User: A surface that mixes charged side chains with greasy ones poses a problem: a binder has to cover the hydrophobic parts without stranding charges away from water. How does a nanobody manage that on this DUF5615 domain-containing protein from the Bacteroidota/Chlorobiota group?

Target sequence: MKIVADESVDYEIVTSLRKNDYIVLAIDELMKSADDERVLNFALQENSMLITEDKDFGELVYRLKKAHLGIVLIRLSGLDSKSKSEIVIKSFKENFEIMKNSFSVISPNLTRIKK

Starting nanobody: QVQLVESGGGPVEAGGSLRLSCAASGRTESIITYAWFRQAPGKEREFLSVLIVPLGQISIADSVKGRFTMSRDPAKITVYLQMNGLKPEDTAVYYCAAASGAYFSEVGRLEGYGDWGQGTQVTVSS

Backbone model:
């Protein structure tokens, strides 16, 4: 399973995931000015979970029960890029399989996963 | 952990055609971008073409546009460079390269490609 990162995701997180053998499709590299529906449909097309730092996008997908293969909302505002990346990598190594088809929230001290 | 192997080079007369192949193996699902480069004797590596896999988007360098085309066979995990109307100045070692991302601001930059083939020699006689 691949990972789609929308334009809200700090690029250091993208590069760190790639260095740890995750396949990341970065919207900033692939399509400019893509709306949320296009990003979500692209993630489905590419057999990917979606990662975002945009709370409104992530929660809207969850509340409206839109089709997805996993949503990961990264809530690490206030941390530097290196710290964010380390936390995201740790959470992915621990939780990648259970994050599939789930709504997950990564916070500084824990990852919450809702089916 | 991606390996790239070029083939299909060799001698060819001016005006002739060749099709180069680049077979990928290893963690090929991590490849987001394939590119072709060439290096003539005493010159820098020159960008020729790029394929961005998830978009199916191909771009060809102006210097070879109209003569060279790029394609991919996803079933064989192979990219091709079709070269038509070959000239003696096309004599070079041709390289396949791959990257785990896409570099839009500087598509032809060597630094963006982490995996390279060994190269295949193309020699065009007059």
């Amino acid at each position: 399973m691949k990972i789609v990162a929308d334009e809200s995701v700090d690029y250091e997180i993208v590069t760190s995931l790639r260095k740890n053998d995750y396949i990341v499709l970065a919207i900033d590299e692939l399509m400019k000015s893509a709306d949320d529906e296009r990003v979500l449909n692209f993630a489905l097309q590419e057999n990917s979970m979606l990662i975002t730092e945009d709370k409104d996008f992530g929660e809207l997908v969850y509340r409206l029960k839109k089709a997805h293969l996993g949503i990961v909302l990264i809530r690490l505002s206030g941390l530097d890029s290196k710290s964010k990346s380390e936390i995201v990598i740790k959470s992915f190594k621990e939780n990648f399989e259970i994050m599939k088809n789930s709504f997950s929230v990564i916070s500084p001290n824990l990852t919450r996963i809702k089916k | 952990q991606v390996q790239l192997v070029e083939s299909g080079g060799g001698p060819v007369e001016a005006g002739g055609s060749l099709r180069l192949s680049c077979a990928a193996s290893g963690r090929t699902e991590s490849i987001i971008t394939y590119a072709w480069f060439r290096q003539a004797p005493g010159k820098e590596r020159e960008f020729l073409s790029v394929l961005i896999v998830p978009l199916g988007q191909i771009s060809i360098a102006d210097s070879v546009k109209g003569r060279f085309t790029m394609s991919r066979d996803p079933a064989k995990i192979t990219v091709y460079l079709q070269m038509n109307g070959l000239k003696p100045e096309d004599t070079a070692v041709y390289y396949c390269a791959a990257a785990s991302g896409a570099y839009f601001s500087e598509v032809g930059r060597l630094e963006g490609y982490g995996d390279w083939g060994q190269g295949t020699q193309v020699t065009v006689s007059s």

Expert: We can follow it mutation by mutation, comparing each round with the running best. All structures and binding effects here are computed predictions, not measurements.

User: What does S30A, in the binder's CDR1 loop, do?

Expert: The starting nanobody has no reliable placement on the target, so the contacts of S30 are unknown. The mutation is predicted to boost binding and becomes the running best. A30 grazes target I23, and a methyl probably suits that hydrophobic strand residue better than a hydroxyl does.

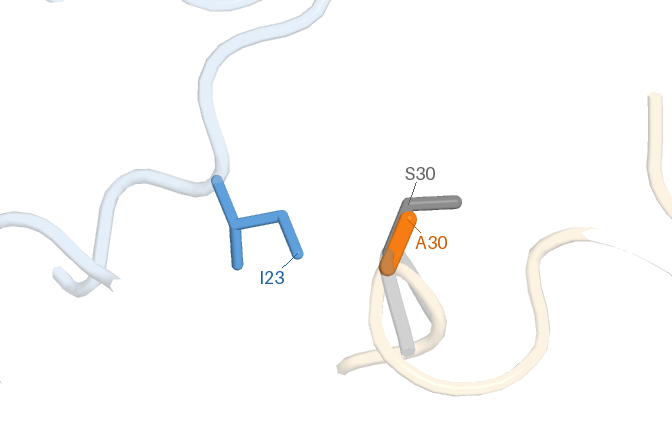
S30A beside target I23, with the old side chain gray, the new one orange and target residues blue. Here and below, any dashes link polar atoms that lie close in one sampled model; a bond that most other predictions lack is treated as absent in the text.

User: What about R27Y in CDR1 with S100T in CDR3?

Expert: R27 hydrogen-bonds to the backbone of target D21, and S100 makes a backbone hydrogen bond to target R18. This variant is far less likely to bind, by the model, and is dropped. It has no dependable pose. Tyrosine may fail to replace arginine's bond, or branched threonine may strain the loop.

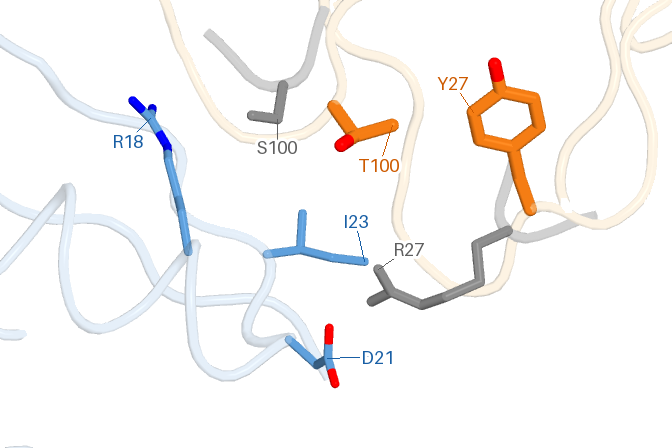
R27Y and S100T, laid onto the earlier pose, with target R18, D21 and I23.

User: And Q57K in CDR2 with S100R?

Expert: Q57 has no lasting contact, while S100 has its backbone bond to target R18. Together the mutations are predicted to boost binding, and both are kept. R100 retains that bond and adds a salt bridge to target D21, whereas K57 finds no regular partner. The new charge pair is the likelier cause, though it isn't tested alone.

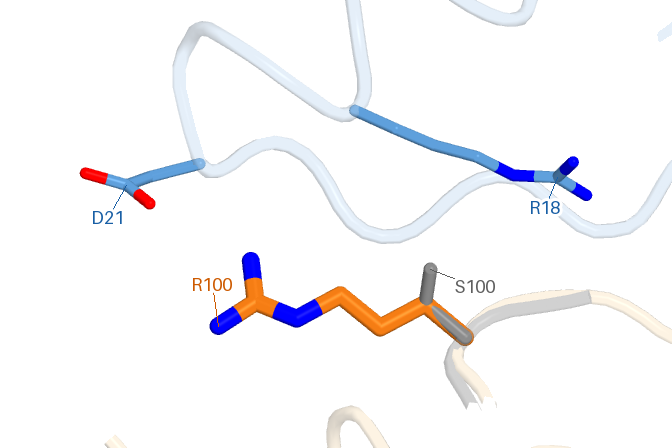
S100R with target R18 and D21.

User: How does R27Y fare alongside P54F in CDR2?

Expert: R27 lies against target D21 and bonds to its backbone, and P54 rests on the target's helical residues L30 and F42. The pair is predicted to diminish binding sharply, so the running best stands. No clear pose emerges. Phenylalanine may be too bulky for proline's spot, but losing R27 could also explain the result.

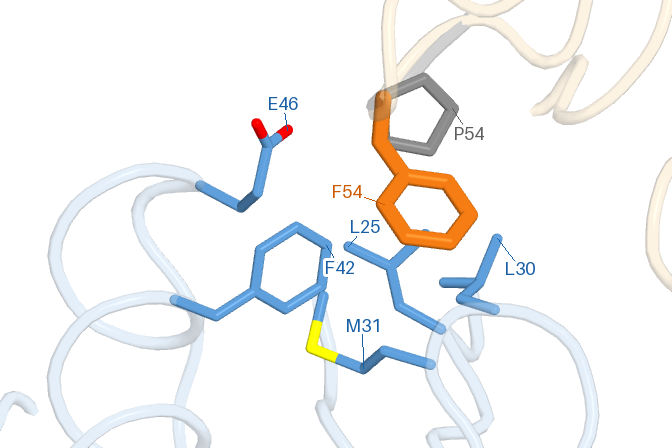
P54F, laid onto the earlier pose, with target L25, L30, M31, F42 and E46.

User: What happens with the binder mutations E29D, G101P and A102L?

Expert: Binder E29 leans on target I23. In CDR3, G101 brushes target R18 and E29, and A102 makes a backbone hydrogen bond to that same glutamate. By the model, binding becomes much less likely, and the set is discarded. The variant can't be placed reliably. Proline and leucine may distort a closely fitting loop, while aspartate shortens the reach toward target I23.

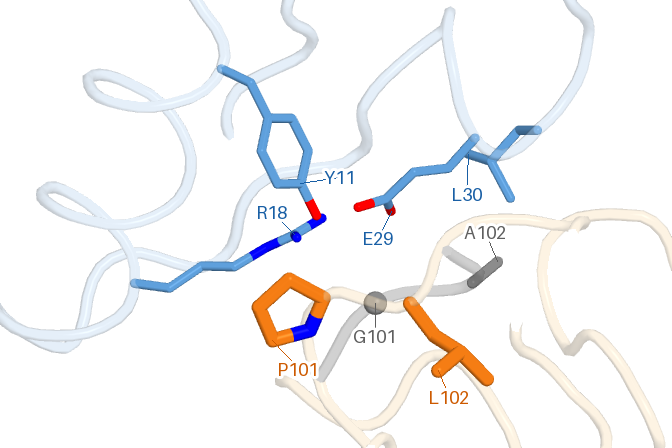
A102L and G101P, overlaid on the earlier pose, with target Y11, R18, E29 and L30.

User: Suppose P54W comes with R100D?

Expert: P54 touches target L30 and F42, and R100 engages target R18 and D21. These mutations are predicted to diminish binding greatly, and neither stays. The new contacts are uncertain, but aspartate would put a negative charge near target D21, and tryptophan may crowd the hydrophobic patch.

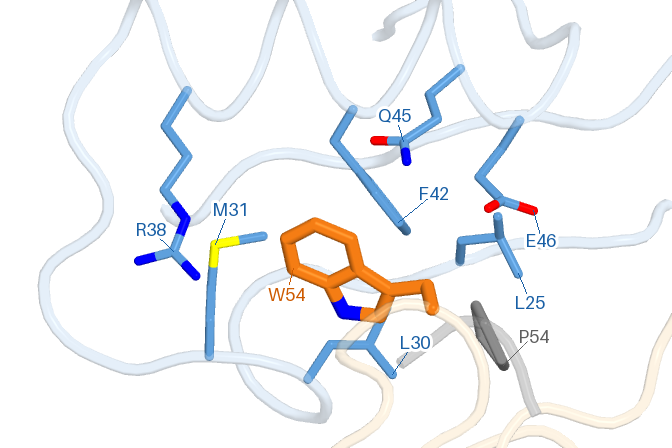
P54W with target L25, L30, M31, R38, F42, Q45 and E46.

User: What does G101Y do by itself?

Expert: G101 only skims target R18 and E29. With tyrosine there, the nanobody is far less likely to bind, by the model, so glycine stays. This single change is enough to leave no trustworthy pose, suggesting that the position has little room or needs glycine's backbone freedom.

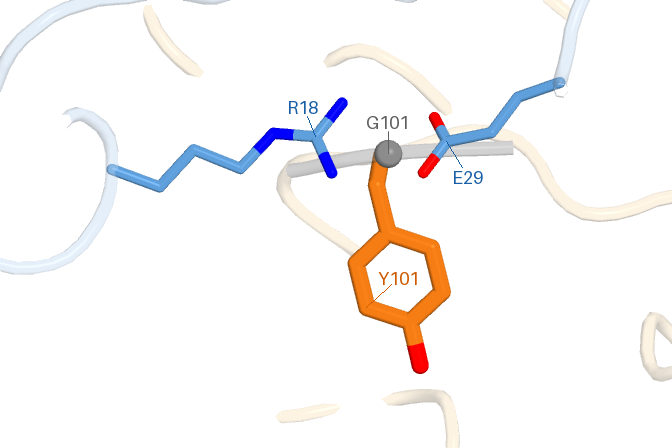
G101Y with target R18 and E29.

User: How about P54L, A102D and Y103N?

Expert: P54 sits on target L30 and F42, A102 bonds to target E29, and Y103 lies against target Y11 and E29. The trio is predicted to diminish binding severely and is set aside. With no settled pose, the cause is unclear, though repulsion between binder D102 and target E29 is plausible.

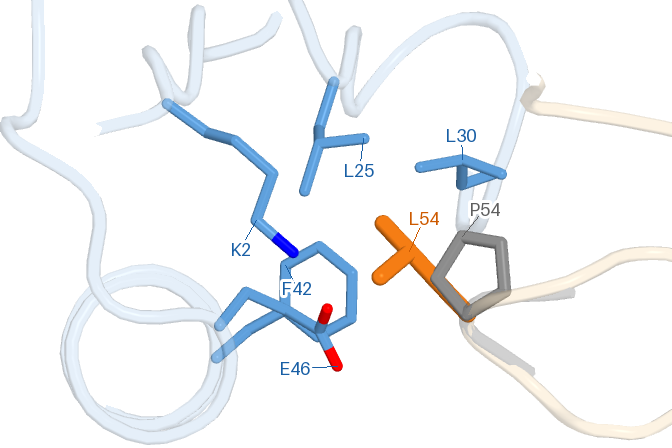
P54L, laid onto the earlier pose, with target K2, L25, L30, F42 and E46.

User: And R100T with Y103F?

Expert: R100 holds target R18 and D21, while Y103 meets target Y11 and E29. The model makes this variant much less likely to bind, and the running best is unchanged. Its placement is unresolved. Phenylalanine preserves the ring, whereas threonine cannot form the salt bridge, making R100T the stronger suspect.

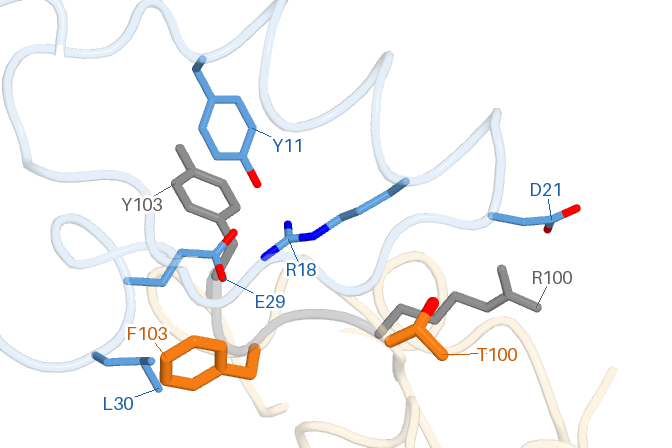
Y103F and R100T, overlaid on the earlier pose, with target Y11, R18, D21, E29 and L30.

User: What if R100T is paired with Y103L?

Expert: The same contacts are at stake, with target R18 and D21 and with target Y11 and E29. Again the pair is predicted to diminish binding steeply, and it is dropped with no credible pose. Every variant carrying T100 has fared badly, which points to threonine without isolating it.

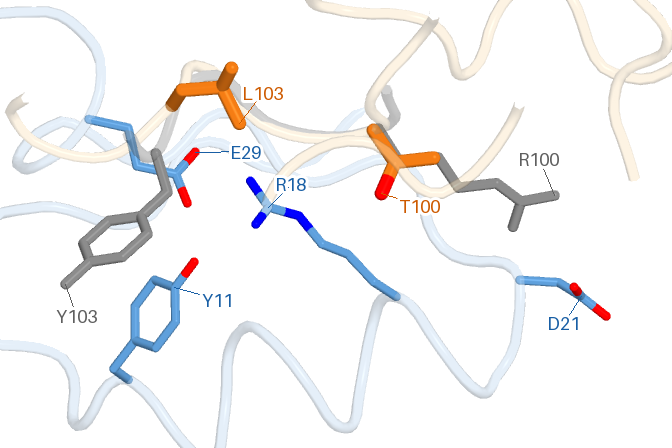
R100T and Y103L with target Y11, R18, D21 and E29.

User: What comes of E29L, G101S and Y103V in the binder?

Expert: Binder E29 contacts target I23, G101 lightly meets target R18 and E29, and Y103 rests on target Y11 and E29. Binding is far less likely, by the model, so none is carried forward. There is no firm pose to inspect. Losing G101 would fit the G101Y result, although the other mutations may contribute.

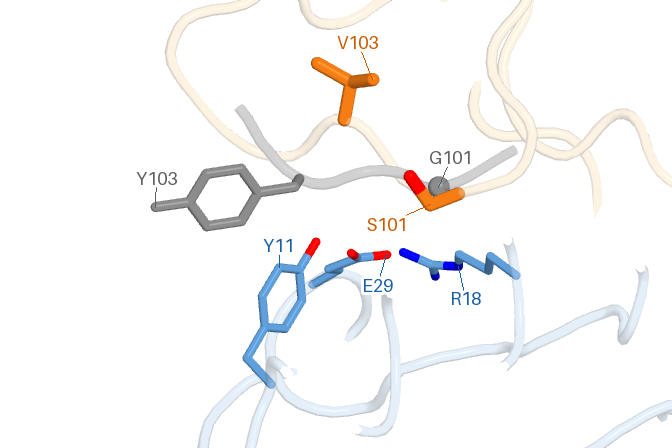
G101S and Y103V, laid onto the earlier pose, with target Y11, R18 and E29.

User: What about A102S alone?

Expert: A102 makes the backbone hydrogen bond to target E29. Serine is predicted to diminish binding, so alanine remains. S102 keeps that bond, but binder R100 loses its backbone bond to target R18. The added hydroxyl may nudge the neighbouring stretch of loop out of position.

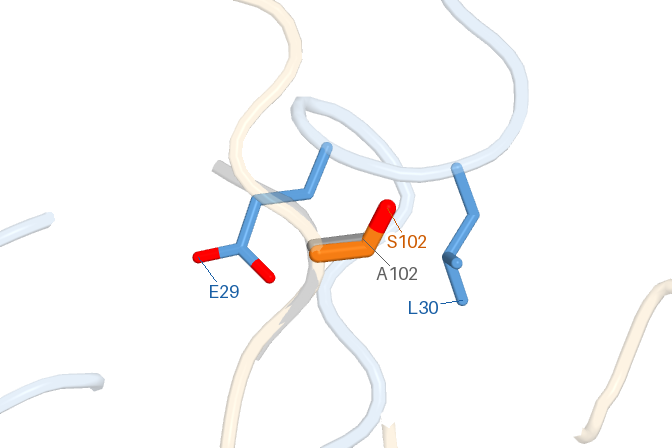
A102S with target E29 and L30.

User: And Y103H alone?

Expert: Y103 presses against target Y11 and E29. With histidine the design is about as likely to bind, by the model, and the running best keeps tyrosine. H103 hydrogen-bonds to target Y11 and still lies against target E29, apparently an even trade.

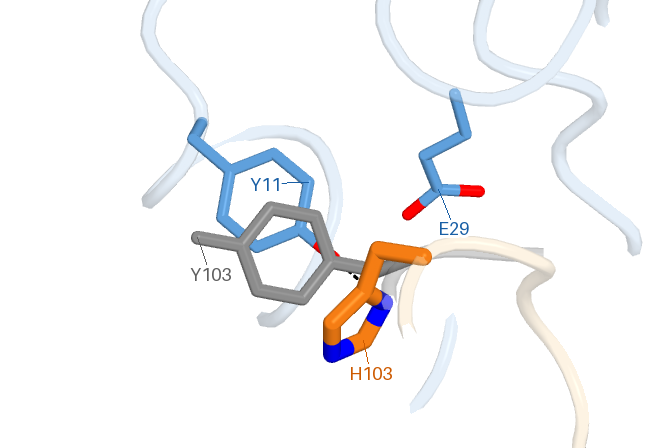
Y103H with target Y11 and E29.

User: What do F104R, V107L and L110P do in CDR3?

Expert: None of the three original residues touches the target consistently. The combination is predicted to boost binding and becomes the running best. R104 brushes target E29, L30, M31 and K32, L107 and P110 make no stable contact, and binder P54 loses touch with target L30. Arginine may suit this acidic neighbourhood, but such light contacts don't clearly explain the gain, and no single mutation can take credit.

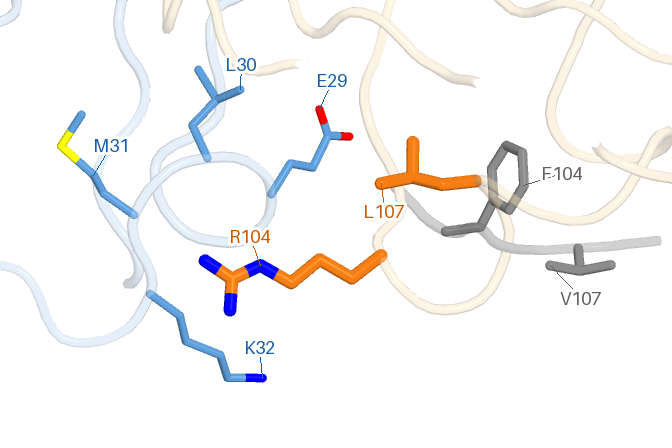
F104R and V107L with target E29, L30, M31 and K32.

User: How does a round with Y103S turn out?

Expert: In the current running best, Y103 rests on target Y11. Predicted binding is essentially unchanged, and serine isn't adopted. S103 only grazes target Y11 and E29, so the aromatic ring seems to contribute little.

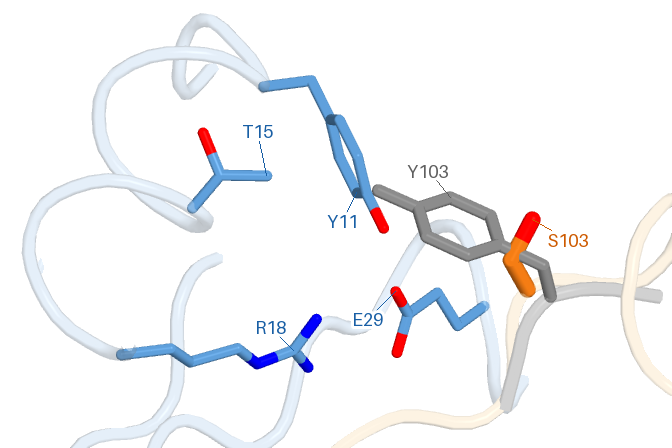
Y103S with target Y11, T15, R18 and E29.

User: And G56N in CDR2 with Y103P?

Expert: G56 has no persistent contact, and Y103 still meets target Y11. This design is more likely to bind, by the model, and both mutations are kept. N56 has no steady partner, P103 just reaches target E29, and binder P54 regains target L30. Proline may stiffen CDR3 helpfully, or asparagine may adjust CDR2, but their effects aren't separated.

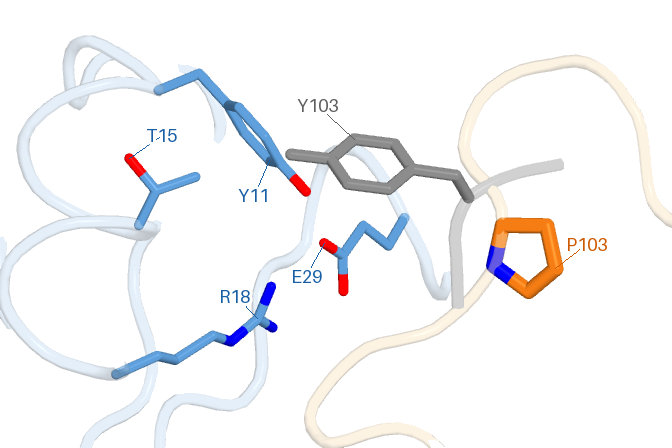
Y103P with target Y11, T15, R18 and E29.

User: Which design is best overall?

Expert: The one from that round, carrying S30A, G56N, Q57K, S100R, Y103P, F104R, V107L and L110P: QVQLVESGGGPVEAGGSLRLSCAASGRTEAIITYAWFRQAPGKEREFLSVLIVPLNKISIADSVKGRFTMSRDPAKITVYLQMNGLKPEDTAVYYCAAARGAPRSELGRPEGYGDWGQGTQVTVSS

By the model, it is far more likely to bind than the starting nanobody, and its interface is predicted with confidence. Its R104 now lies against target Y11 and E29 and forms a salt bridge with target D28.

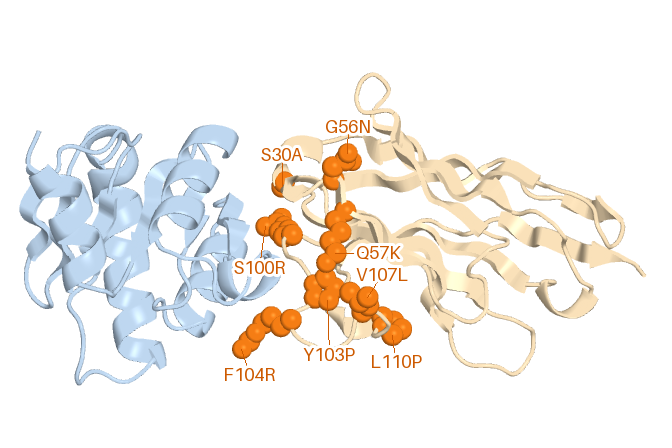
The whole final complex, with the target pale blue, the binder pale orange and side chains that differ from the start as orange spheres.

User: So what does this target want from a binder?

Expert: The predictions favor positive side chains at its acidic spots. Binder R100 pairs with target D21 and binder R104 with target D28, while binder R27 bonds to the backbone of target D21.

They also favor modest nonpolar surfaces over the hydrophobic residues. Binder A30 and E29, the latter presumably through its carbon stem, cover target I23. Binder I32 meets target L25, binder P54 covers target L30 and F42, and binder L55 joins it on target L30.

In CDR3, they favor small residues at binder 101 and 102, glycine and alanine, where the loop makes backbone hydrogen bonds to target R18 and E29. Binder position 103 is more permissive, accepting histidine, serine or proline.

The clearest things to avoid are G101Y and A102S, each predicted to diminish binding alone. Tyrosine at binder 27, larger residues at 54, and threonine or aspartate at 100 also look unfavorable, though that evidence comes only from combined mutations.